# Antibody Fv variants against a Caulobacteraceae tail assembly chaperone

The binder covered a surface of the tail assembly chaperone from a Caulobacteraceae bacterium that was formed by helices and neighboring loops. The helices presented aromatic and aliphatic side chains among charged ones, while the loops were rich in glycine, proline and threonine. Every structure described here was modelled, and each gain, loss or absence of change is a computational estimate, not a measurement.

Target sequence: MALTREQIKAKRGVRPRVPVEVPELGGTVYVARMTARERDDFEFMVTGGKVGMPTTPKNIRAKFCTLVCVKEDGTRMFEEDDAEWIGDLDTNVVQAIVDEGFRLNGIGVNALEDATKN

Starting Fv: VH: QVQLVQSGAEVKETGESLNISCKVSGNSSRYAWDSWVRQMPGNGLEWMGRILPSRSITNYRPSFQGHVTISADKSTSTAYLQWRSLKASDTAMYYCARRELESLFSRNFPGWLGIWGQGTMVTVSS VL: EIVMTQSPLTLPVTPGAPASISCRSSQSLETPEVDISLDWYLQKPGQSPQLLIYLVSNRFSGVPDRFSGSGSGTDFTLKISRVEAEDVGVYYCMQSTYWPDFGQGTRLEIK

Predicted starting complex, target first:
Amino acid sequence: MALTREQIKAKRGVRPRVPVEVPELGGTVYVARMTARERDDFEFMVTGGKVGMPTTPKNIRAKFCTLVCVKEDGTRMFEEDDAEWIGDLDTNVVQAIVDEGFRLNGIGVNALEDATKN
Amino acid sequence: QVQLVQSGAEVKETGESLNISCKVSGNSSRYAWDSWVRQMPGNGLEWMGRILPSRSITNYRPSFQGHVTISADKSTSTAYLQWRSLKASDTAMYYCARRELESLFSRNFPGWLGIWGQGTMVTVSS
Amino acid sequence: EIVMTQSPLTLPVTPGAPASISCRSSQSLETPEVDISLDWYLQKPGQSPQLLIYLVSNRFSGVPDRFSGSGSGTDFTLKISRVEAEDVGVYYCMQSTYWPDFGQGTRLEIK
């Protein structure tokens, strides 16, 4: 049965999310599949952005966290500027988020393919 | 184990075309830059340019722009360095090297140009 | 184009002694938006180059801890705390904060 324009529009922001245990903080952070816009932002960040500067963005792990972290209801947890303080968190916390974000968003080798098939 | 396997040595004459290849062996990241590096006989290393195969984005050192073409075939995981018309000064060893993006995000994996091909010697005579 | 100047160009070292290689860029590699991308590579005789250090100071996987990198601005250093015979070869710095430029190389020799 073909979807209507309004049925598609009603699904804005609806995407898979998974809990990630972060015992260093005593809780759980939700990591989501990026929206199309967020995926474009990620690709701009990692493909150079600006002519003449190959890209190694400062604080790249924290910036990625702002793209993939969501609240339990699936809405964005962080704004872009939050990367500044996220970069000061325990490296194991940030890495756990990054690892799951890669898996869920089909980035990197093998493990990300498995996540997108689930 | 990701490996870069380059095509064999080439002996050519000036004015001929040439296409050398760099094939990724093993499971490789979707987001990786493949660079070409020239080493002229008795000299140091010289970065020529790169390609992001997933998006077909290329960047060239200005001195090589227009002289060589960098391309890739995603279906075969192969990057290419091509000349339409070789010069004697193109005699060199050519390396491909890979920069896998996820290495920036992993505490346990190699960084930057950590994966190098074995080199392709190109000899151009008149 | 950024000129990367290495010093010394030839470095004879007694086995077991420390070694230090300098790399200077013609302009600062510091920017507000990206990390300093300064790498060190070793090309052993007859081999392809291999990555030793990336982003100034991070050791590549499998690189012994006797290798360390440091620096900022225009001045960068690779140190080997105790040179071994297997360390012989040509060392290159490379910046890629901008479009990549290699240094001219430093040949490390055992005397």
């Amino acid at each position: 049965m073909a979807l209507t324009r309004e049925q598609i529009k009603a699904k804005r922001g609806v995407r898979p999310r998974v809990p990630v245990e972060v015992p260093e903080l005593g809780g759980t952070v939700y990591v989501a599949r990026m929206t199309a816009r967020e995926r474009d932002d990620f690709e701009f960040m990692v493909t150079g952005g600006k002519v003449g500067m190959p890209t190694t963005p400062k604080n790249i792990r924290a910036k990625f966290c702002t793209l993939v972290c969501v609240k339990e209801d699936g809405t964005r947890m962080f704004e872009e500027d939050d990367a500044e303080w996220i970069g000061d968190l325990d490296t194991n916390v940030v890495q756990a988020i990054v690892d799951e974000g890669f898996r869920l968003n089909g980035i990197g080798v093998n493990a990300l393919e498995d996540a997108t098939k689930n | 184990q990701v490996q870069l396997v380059q095509s064999g040595a080439e002996v050519k004459e000036t004015g001929e075309s040439l296409n050398i290849s760099c094939k990724v062996s093993g499971n490789s990241s979707r987001y990786a830059w493949d660079s070409w590096v020239r080493q002229m006989p008795g000299n140091g290393l010289e970065w020529m340019g790169r390609i992001l195969p997933s998006r077909s984005i290329t960047n060239y050192r200005p001195s090589f722009q227009g002289h060589v073409t960098i391309s890739a075939d995603k279906s075969t995981s192969t990057a290419y360095l091509q000349w339409r018309s070789l010069k004697a000064s193109d005699t060199a060893m050519y390396y491909c090297a890979r920069r896998e993006l996820e290495s920036l995000f992993s505490r346990n994996f190699p960084g930057w140009l950590g994966i190098w091909g074995q080199g392709t010697m190109v000899t151009v005579s008149s | 184009e950024i000129v990367m100047t290495q010093s010394p160009l030839t470095l004879p070292v007694t086995p077991g002694a420390p070694a230090s290689i300098s790399c200077r860029s013609s302009q600062s590699l510091e920017t507000p938006e990206v990390d300093i991308s300064l790498d060190w590579y070793l090309q052993k005789p007859g081999q392809s180059p291999q990555l030793l250090i990336y982003l100034v100071s991070n050791r590549f996987s499998g690189v012994p801890d006797r290798f360390s990198g440091s620096g900022s601005g225009t001045d960068f250093t690779l140190k080997i705390s105790r040179v071994e015979a297997e360390d012989v070869g040509v060392y290159y710095c490379m910046q890629s904060t901008y479009w990549p430029d290699f240094g001219q190389g430093t040949r490390l020799e055992i005397k």

Residues were numbered sequentially along each chain, without an antibody numbering scheme. Each round was compared with the parent, meaning the best design up to that point.

## Round 1: heavy-chain Arg30→Asn + light-chain Asp35→Glu

Heavy-chain Arg30, in CDR-H1, lay close to the like charge of target Arg39. Light-chain Asp35, in CDR-L1, made a backbone-to-backbone hydrogen bond with target Thr56 and packed against Thr56 and Lys58.

Predicted affinity rose, and the variant became the parent. Asn30 hydrogen-bonded to the backbone of target Gly106 and Gly108 and lay against Asn110, while Glu35 kept the aspartate's contacts. Exchanging a repulsive charge for an amide able to bond to exposed backbone was a plausible cause, although the two changes were not tested separately.

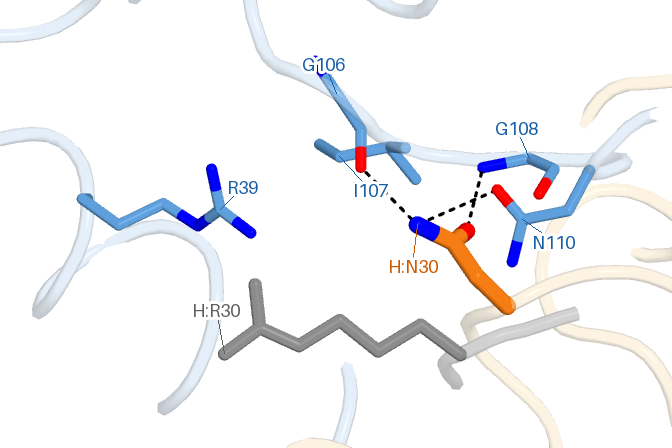
Heavy-chain Arg30→Asn near target Arg39, Gly106, Gly108 and Asn110, with the old side chain in gray, the new one in orange and target residues in blue. Dashes in these pictures mark polar contacts in a single prediction; the text follows the consensus of the predictions, so the two can differ.

## Round 2: heavy-chain Tyr31→Phe + heavy-chain Leu52→Trp + light-chain Val34→Thr

Heavy-chain Tyr31 packed against target Glu43 and hydrogen-bonded to it. Heavy-chain Leu52, in CDR-H2, only grazed target Thr47, and light-chain Val34 rested on target Thr55 and Thr56.

The combination was computed to be favorable and was carried forward. Phe31 lost the hydrogen bond but nestled among target Arg39, Phe42, Glu43, Val46 and Ile107. Trp52 covered target Glu43 and Thr47, whereas Thr34 brushed Thr56, Pro57 and Lys58. Broader aromatic packing on the helix may have driven the gain, but no single change could be credited.

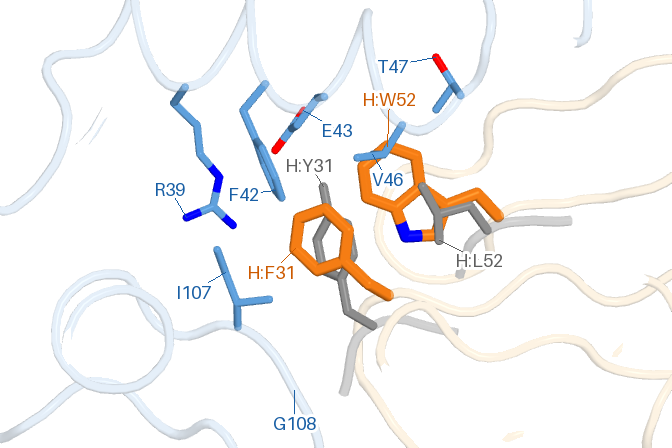
Heavy-chain Tyr31→Phe + Leu52→Trp with target Arg39, Phe42, Glu43, Val46, Thr47 and Ile107.

## Round 3: heavy-chain Leu101→Thr + light-chain Leu55→Glu + light-chain Thr97→Asp

Heavy-chain Leu101, in CDR-H3, packed against target Phe42 and Val46, and light-chain Leu55, in CDR-L2, against target Thr56. Light-chain Thr97 had no consistent contact.

Predicted binding was far weaker, and the parent was retained. The variant could not be placed reliably on the target. Replacing both leucines with polar residues probably removed useful nonpolar packing, though the added negative charges could also have contributed.

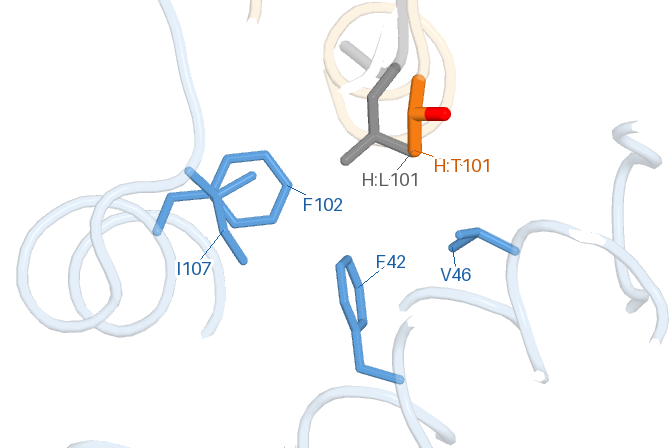
Heavy-chain Leu101→Thr with target Phe42, Val46, Phe102 and Ile107.

## Round 4: light-chain Tyr98→Asn

Light-chain Tyr98, in CDR-L3, made only marginal contact with target Met53.

Predicted affinity was essentially unchanged, so the tyrosine stayed. Asn98 packed against Met53, and heavy-chain Trp112 gained contact with target Thr56. The ring at this peripheral position apparently contributed little that a small amide could not.

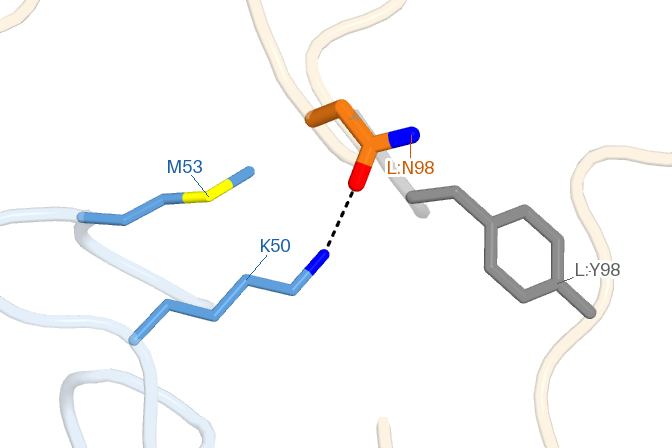
Light-chain Tyr98→Asn beside target Lys50 and Met53.

## Round 5: light-chain Thr34→Trp

Light-chain Thr34 lightly touched target Thr56, Pro57 and Lys58.

The variant was predicted to bind worse and was set aside. Trp34 packed against target Thr55, Thr56 and Pro57, but heavy-chain Ser29 and Asn30 lost contacts with target Gly108, and heavy-chain Leu101 left target Phe42. The bulky indole may have nudged the Fv enough to loosen the opposite edge of the interface.

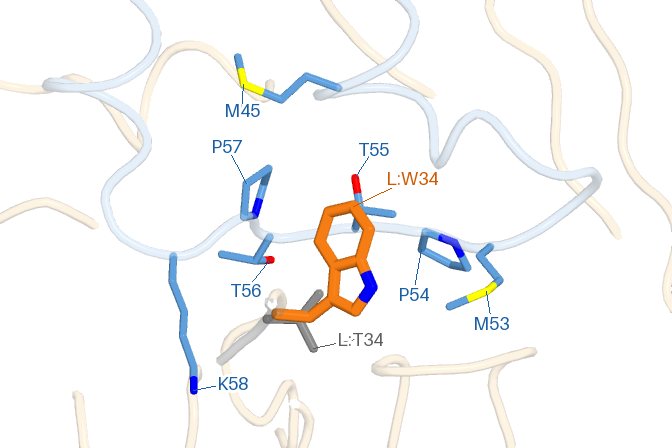
Light-chain Thr34→Trp against the target loop around Thr55, Thr56, Pro57 and Lys58.

## Round 6: light-chain Glu33→Ala

Light-chain Glu33, in CDR-L1, formed a backbone-to-backbone hydrogen bond with target Lys58.

Predicted affinity fell sharply, and the change was dropped. No dependable binding geometry emerged. Alanine can make the same backbone bond, so that contact did not explain the result. The carboxylate may have supported the loop's shape or complemented nearby positive charge on the target.

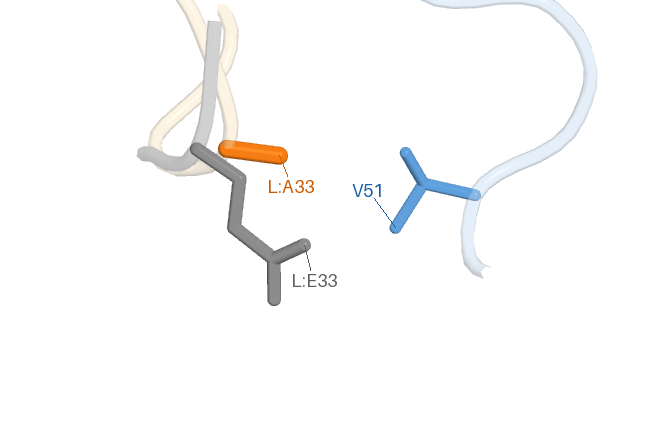
Light-chain Glu33→Ala, with the variant laid onto the parent's pose and target Val51 drawn.

## Round 7: heavy-chain Trp33→Phe + heavy-chain Trp112→Tyr

Heavy-chain Trp33, in CDR-H1, skimmed target Val46 and Thr47. Heavy-chain Trp112, in CDR-H3, had no persistent target contact.

The pair was computed to be unfavorable, and both tryptophans were kept. Phe33 packed against target Pro54, Tyr112 made no stable contact, and the backbone-to-backbone bond from heavy-chain Asn30 to target Gly108 disappeared. One or both large rings may have braced the binding loops.

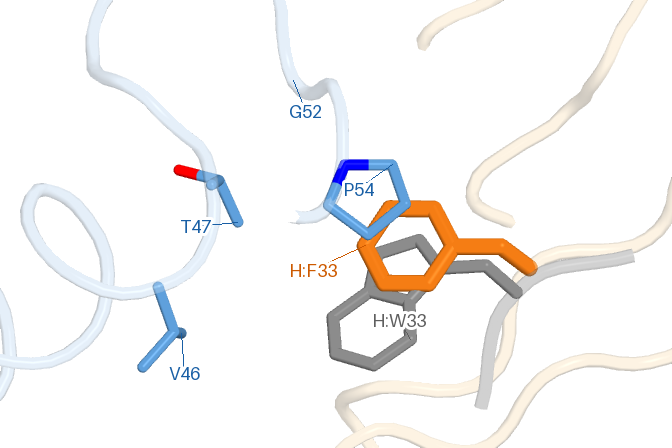
Heavy-chain Trp33→Phe with target Val46, Thr47, Gly52 and Pro54.

## Round 8: heavy-chain Arg55→Lys + light-chain Trp99→Pro

Heavy-chain Arg55, in CDR-H2, formed a salt bridge with target Glu43, and light-chain Trp99, in CDR-L3, lay against target Met53.

Predicted binding was stronger, making this variant the parent. Lys55 preserved the salt bridge and Pro99 the packing, so the contacts offered no clear explanation. Proline might have stiffened CDR-L3, but its effect was not separated from that of the lysine.

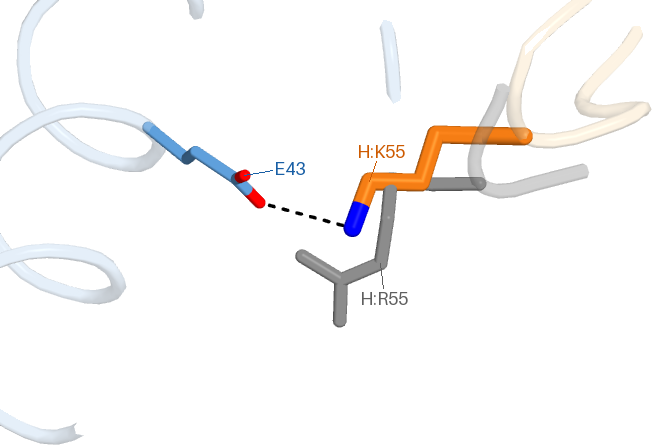
Heavy-chain Arg55→Lys beside target Glu43.

## Round 9: light-chain Glu35→Lys + light-chain Ser37→Gly

Light-chain Glu35 bonded through its backbone to target Thr56 and packed against Thr56 and Lys58. Light-chain Ser37 just reached Thr56.

This variant was predicted to bind much worse and was discarded. Its position on the target was uncertain. A lysine beside target Lys58 could have been repelled, and glycine could have made CDR-L1 more flexible.

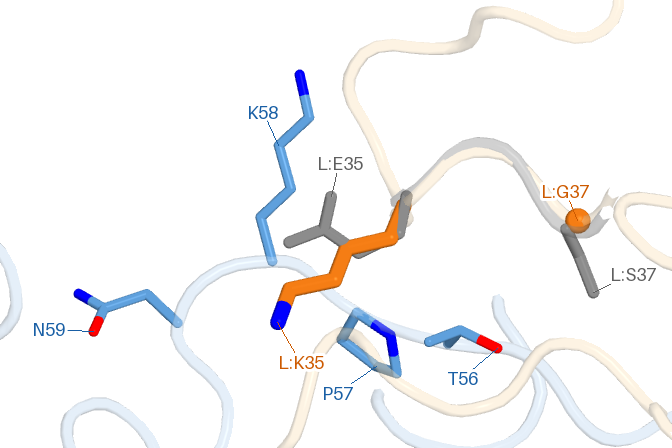
Light-chain Glu35→Lys + Ser37→Gly, with the variant laid onto the parent's pose near target Thr56, Pro57, Lys58 and Asn59.

## Round 10: heavy-chain Phe31→His

Heavy-chain Phe31 sat among target Arg39, Phe42, Glu43, Val46 and Ile107.

Predicted affinity fell, leaving the parent in place. His31 hydrogen-bonded to Arg39 but gave up the phenylalanine's packing. Contacts rearranged elsewhere, with heavy-chain Arg99 losing target Pro54 and Thr55 while heavy-chain Phe105 gained target Phe42. The smaller, more polar ring seemed a poorer match for this largely nonpolar patch.

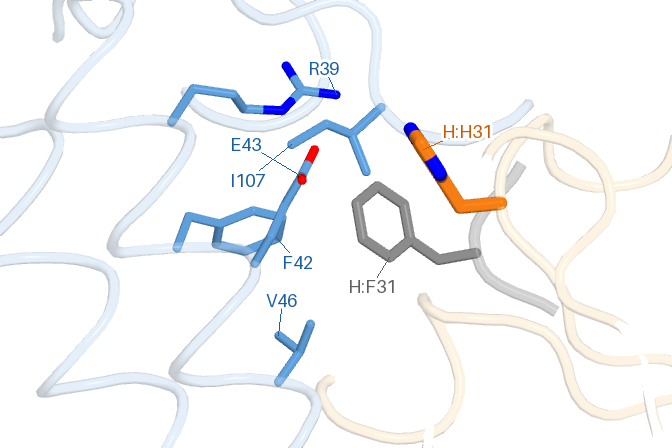
Heavy-chain Phe31→His among target Arg39, Phe42, Glu43, Val46 and Ile107.

## Round 11: heavy-chain Phe105→Gln + light-chain Glu33→Tyr + light-chain Glu35→His

Heavy-chain Phe105, in CDR-H3, packed against target Ile60, Arg61, Phe64, Val98 and Phe102, with backbone hydrogen bonds to Arg61 and Gln95. Light-chain Glu33 bonded to the backbone of target Lys58 and, in this parent, formed a salt bridge with Lys63. Light-chain Glu35 held target Thr56 and Lys58.

The set was computed to be strongly unfavorable and was not kept. The Fv adopted a different pose, with Gln105 at target Arg39 and Asn110, Tyr33 on Val46, Pro57 and Ile60, and His35 on Gly108. Losing a hydrophobic anchor together with both acidic side chains probably left too little to hold the original orientation.

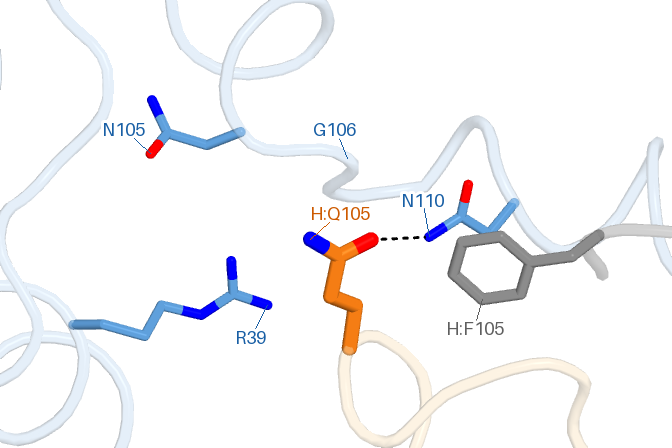
Heavy-chain Phe105→Gln, with the parent laid onto the new pose near target Arg39, Asn105, Gly106 and Asn110.

## Round 12: heavy-chain Phe31→Arg + light-chain Glu35→Ile + light-chain Ser37→Glu

Heavy-chain Phe31 occupied the patch around target Phe42, Val46 and Ile107. Light-chain Glu35 contacted target Thr56 and Lys58, and light-chain Ser37 grazed Thr56.

Predicted binding weakened greatly, and the parent was again retained. Arg31 formed a salt bridge with target Glu43 but approached the like charge of Arg39. Ile35 kept the glutamate's contacts, and Glu37 hydrogen-bonded to target Thr56. The pose shifted, and heavy-chain Asn30 lost its bonds to target Gly106 and Gly108. The new polar interactions apparently failed to offset repulsion and lost packing, although the changes could not be ranked individually.

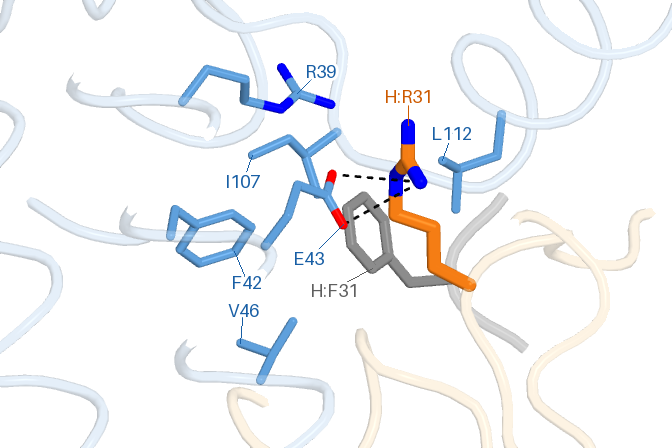
Heavy-chain Phe31→Arg with target Arg39, Phe42, Glu43, Val46 and Ile107.

## Round 13: heavy-chain Arg50→Asn

Heavy-chain Arg50, in CDR-H2, lay against target Met53 and Pro54.

The variant was predicted to bind better and became the parent. Asn50 still touched Met53, which now also met heavy-chain Trp47, a framework residue, and Trp112. Heavy-chain Ser106 gained a backbone hydrogen bond to target Arg61, while heavy-chain Ile57 lost target Val51. The shorter, neutral side chain probably let the methionine settle against the tryptophans.

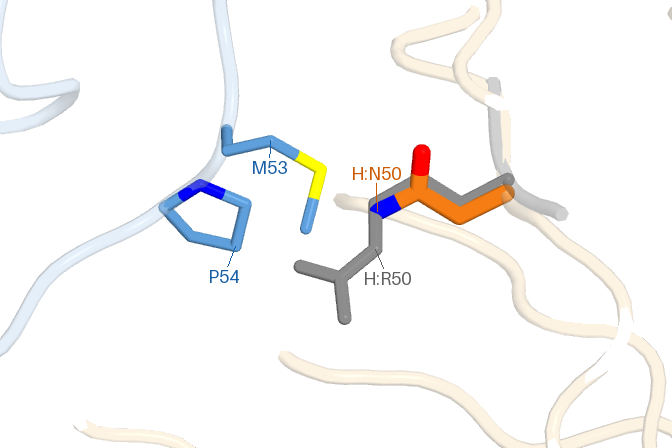
Heavy-chain Arg50→Asn beside target Met53 and Pro54.

## Round 14: heavy-chain Glu102→Gly

Heavy-chain Glu102, in CDR-H3, packed against target Phe102 and Gly108 and hydrogen-bonded to the backbone of Val109.

Predicted affinity fell, so the glutamate was kept. Gly102 made only faint contact with target Phe102 and Leu112, and heavy-chain Ser29 and Asn30 lost contacts with target Gly108. The glutamate had likely helped hold this target loop against CDR-H1, though added flexibility in CDR-H3 may also have mattered.

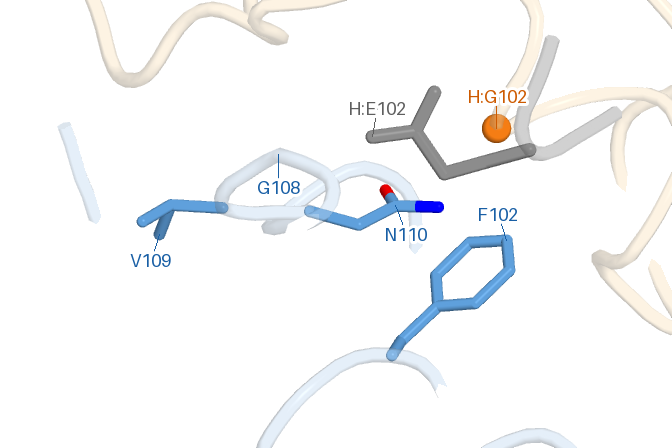
Heavy-chain Glu102→Gly with target Phe102, Gly108, Val109 and Asn110.

## Final design

The best design came from round 13. It carried heavy-chain Arg30→Asn + Tyr31→Phe + Arg50→Asn + Leu52→Trp + Arg55→Lys and light-chain Val34→Thr + Asp35→Glu + Trp99→Pro. It was predicted to bind far better than the starting Fv, with a confidently modelled interface.

Final Fv: VH: QVQLVQSGAEVKETGESLNISCKVSGNSSNFAWDSWVRQMPGNGLEWMGNIWPSKSITNYRPSFQGHVTISADKSTSTAYLQWRSLKASDTAMYYCARRELESLFSRNFPGWLGIWGQGTMVTVSS VL: EIVMTQSPLTLPVTPGAPASISCRSSQSLETPETEISLDWYLQKPGQSPQLLIYLVSNRFSGVPDRFSGSGSGTDFTLKISRVEAEDVGVYYCMQSTYPPDFGQGTRLEIK

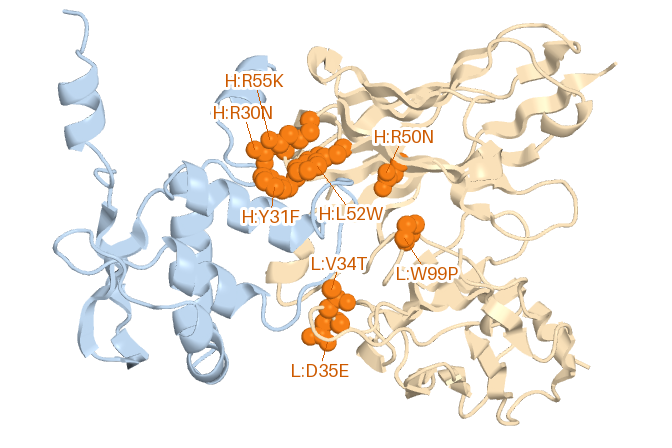
The whole final complex, with the target in pale blue, the binder in pale orange and side chains that differ from the start as orange spheres.

## What the predictions favored

On the target's helices, the predictions favored nonpolar packing: heavy-chain Phe31 and Leu101 at target Phe42 and Val46, heavy-chain Trp52 at Thr47, and heavy-chain Phe105 among Ile60, Phe64, Val98 and Phe102. Only position 31 was tested alone. Either lysine or arginine at heavy-chain 55 paired with target Glu43.

Along the loops, they favored hydrogen bonds from heavy-chain Asn30 and Glu102 to the target backbone between Gly106 and Val109, and a short, neutral residue at heavy-chain 50 that left room for target Met53. The best CDR-L1 followed target Thr56 to Lys58 with Glu33, a compact residue at 34 and an acidic one at 35, although the need for that last charge was not isolated.

The features to avoid, on these predictions, were positive charge near target Arg39 or Lys58, polar replacements for the hydrophobic anchors, a bulky ring at light-chain 34, shrinking heavy-chain Trp33 and Trp112 together, and truncating light-chain Glu33 or heavy-chain Glu102.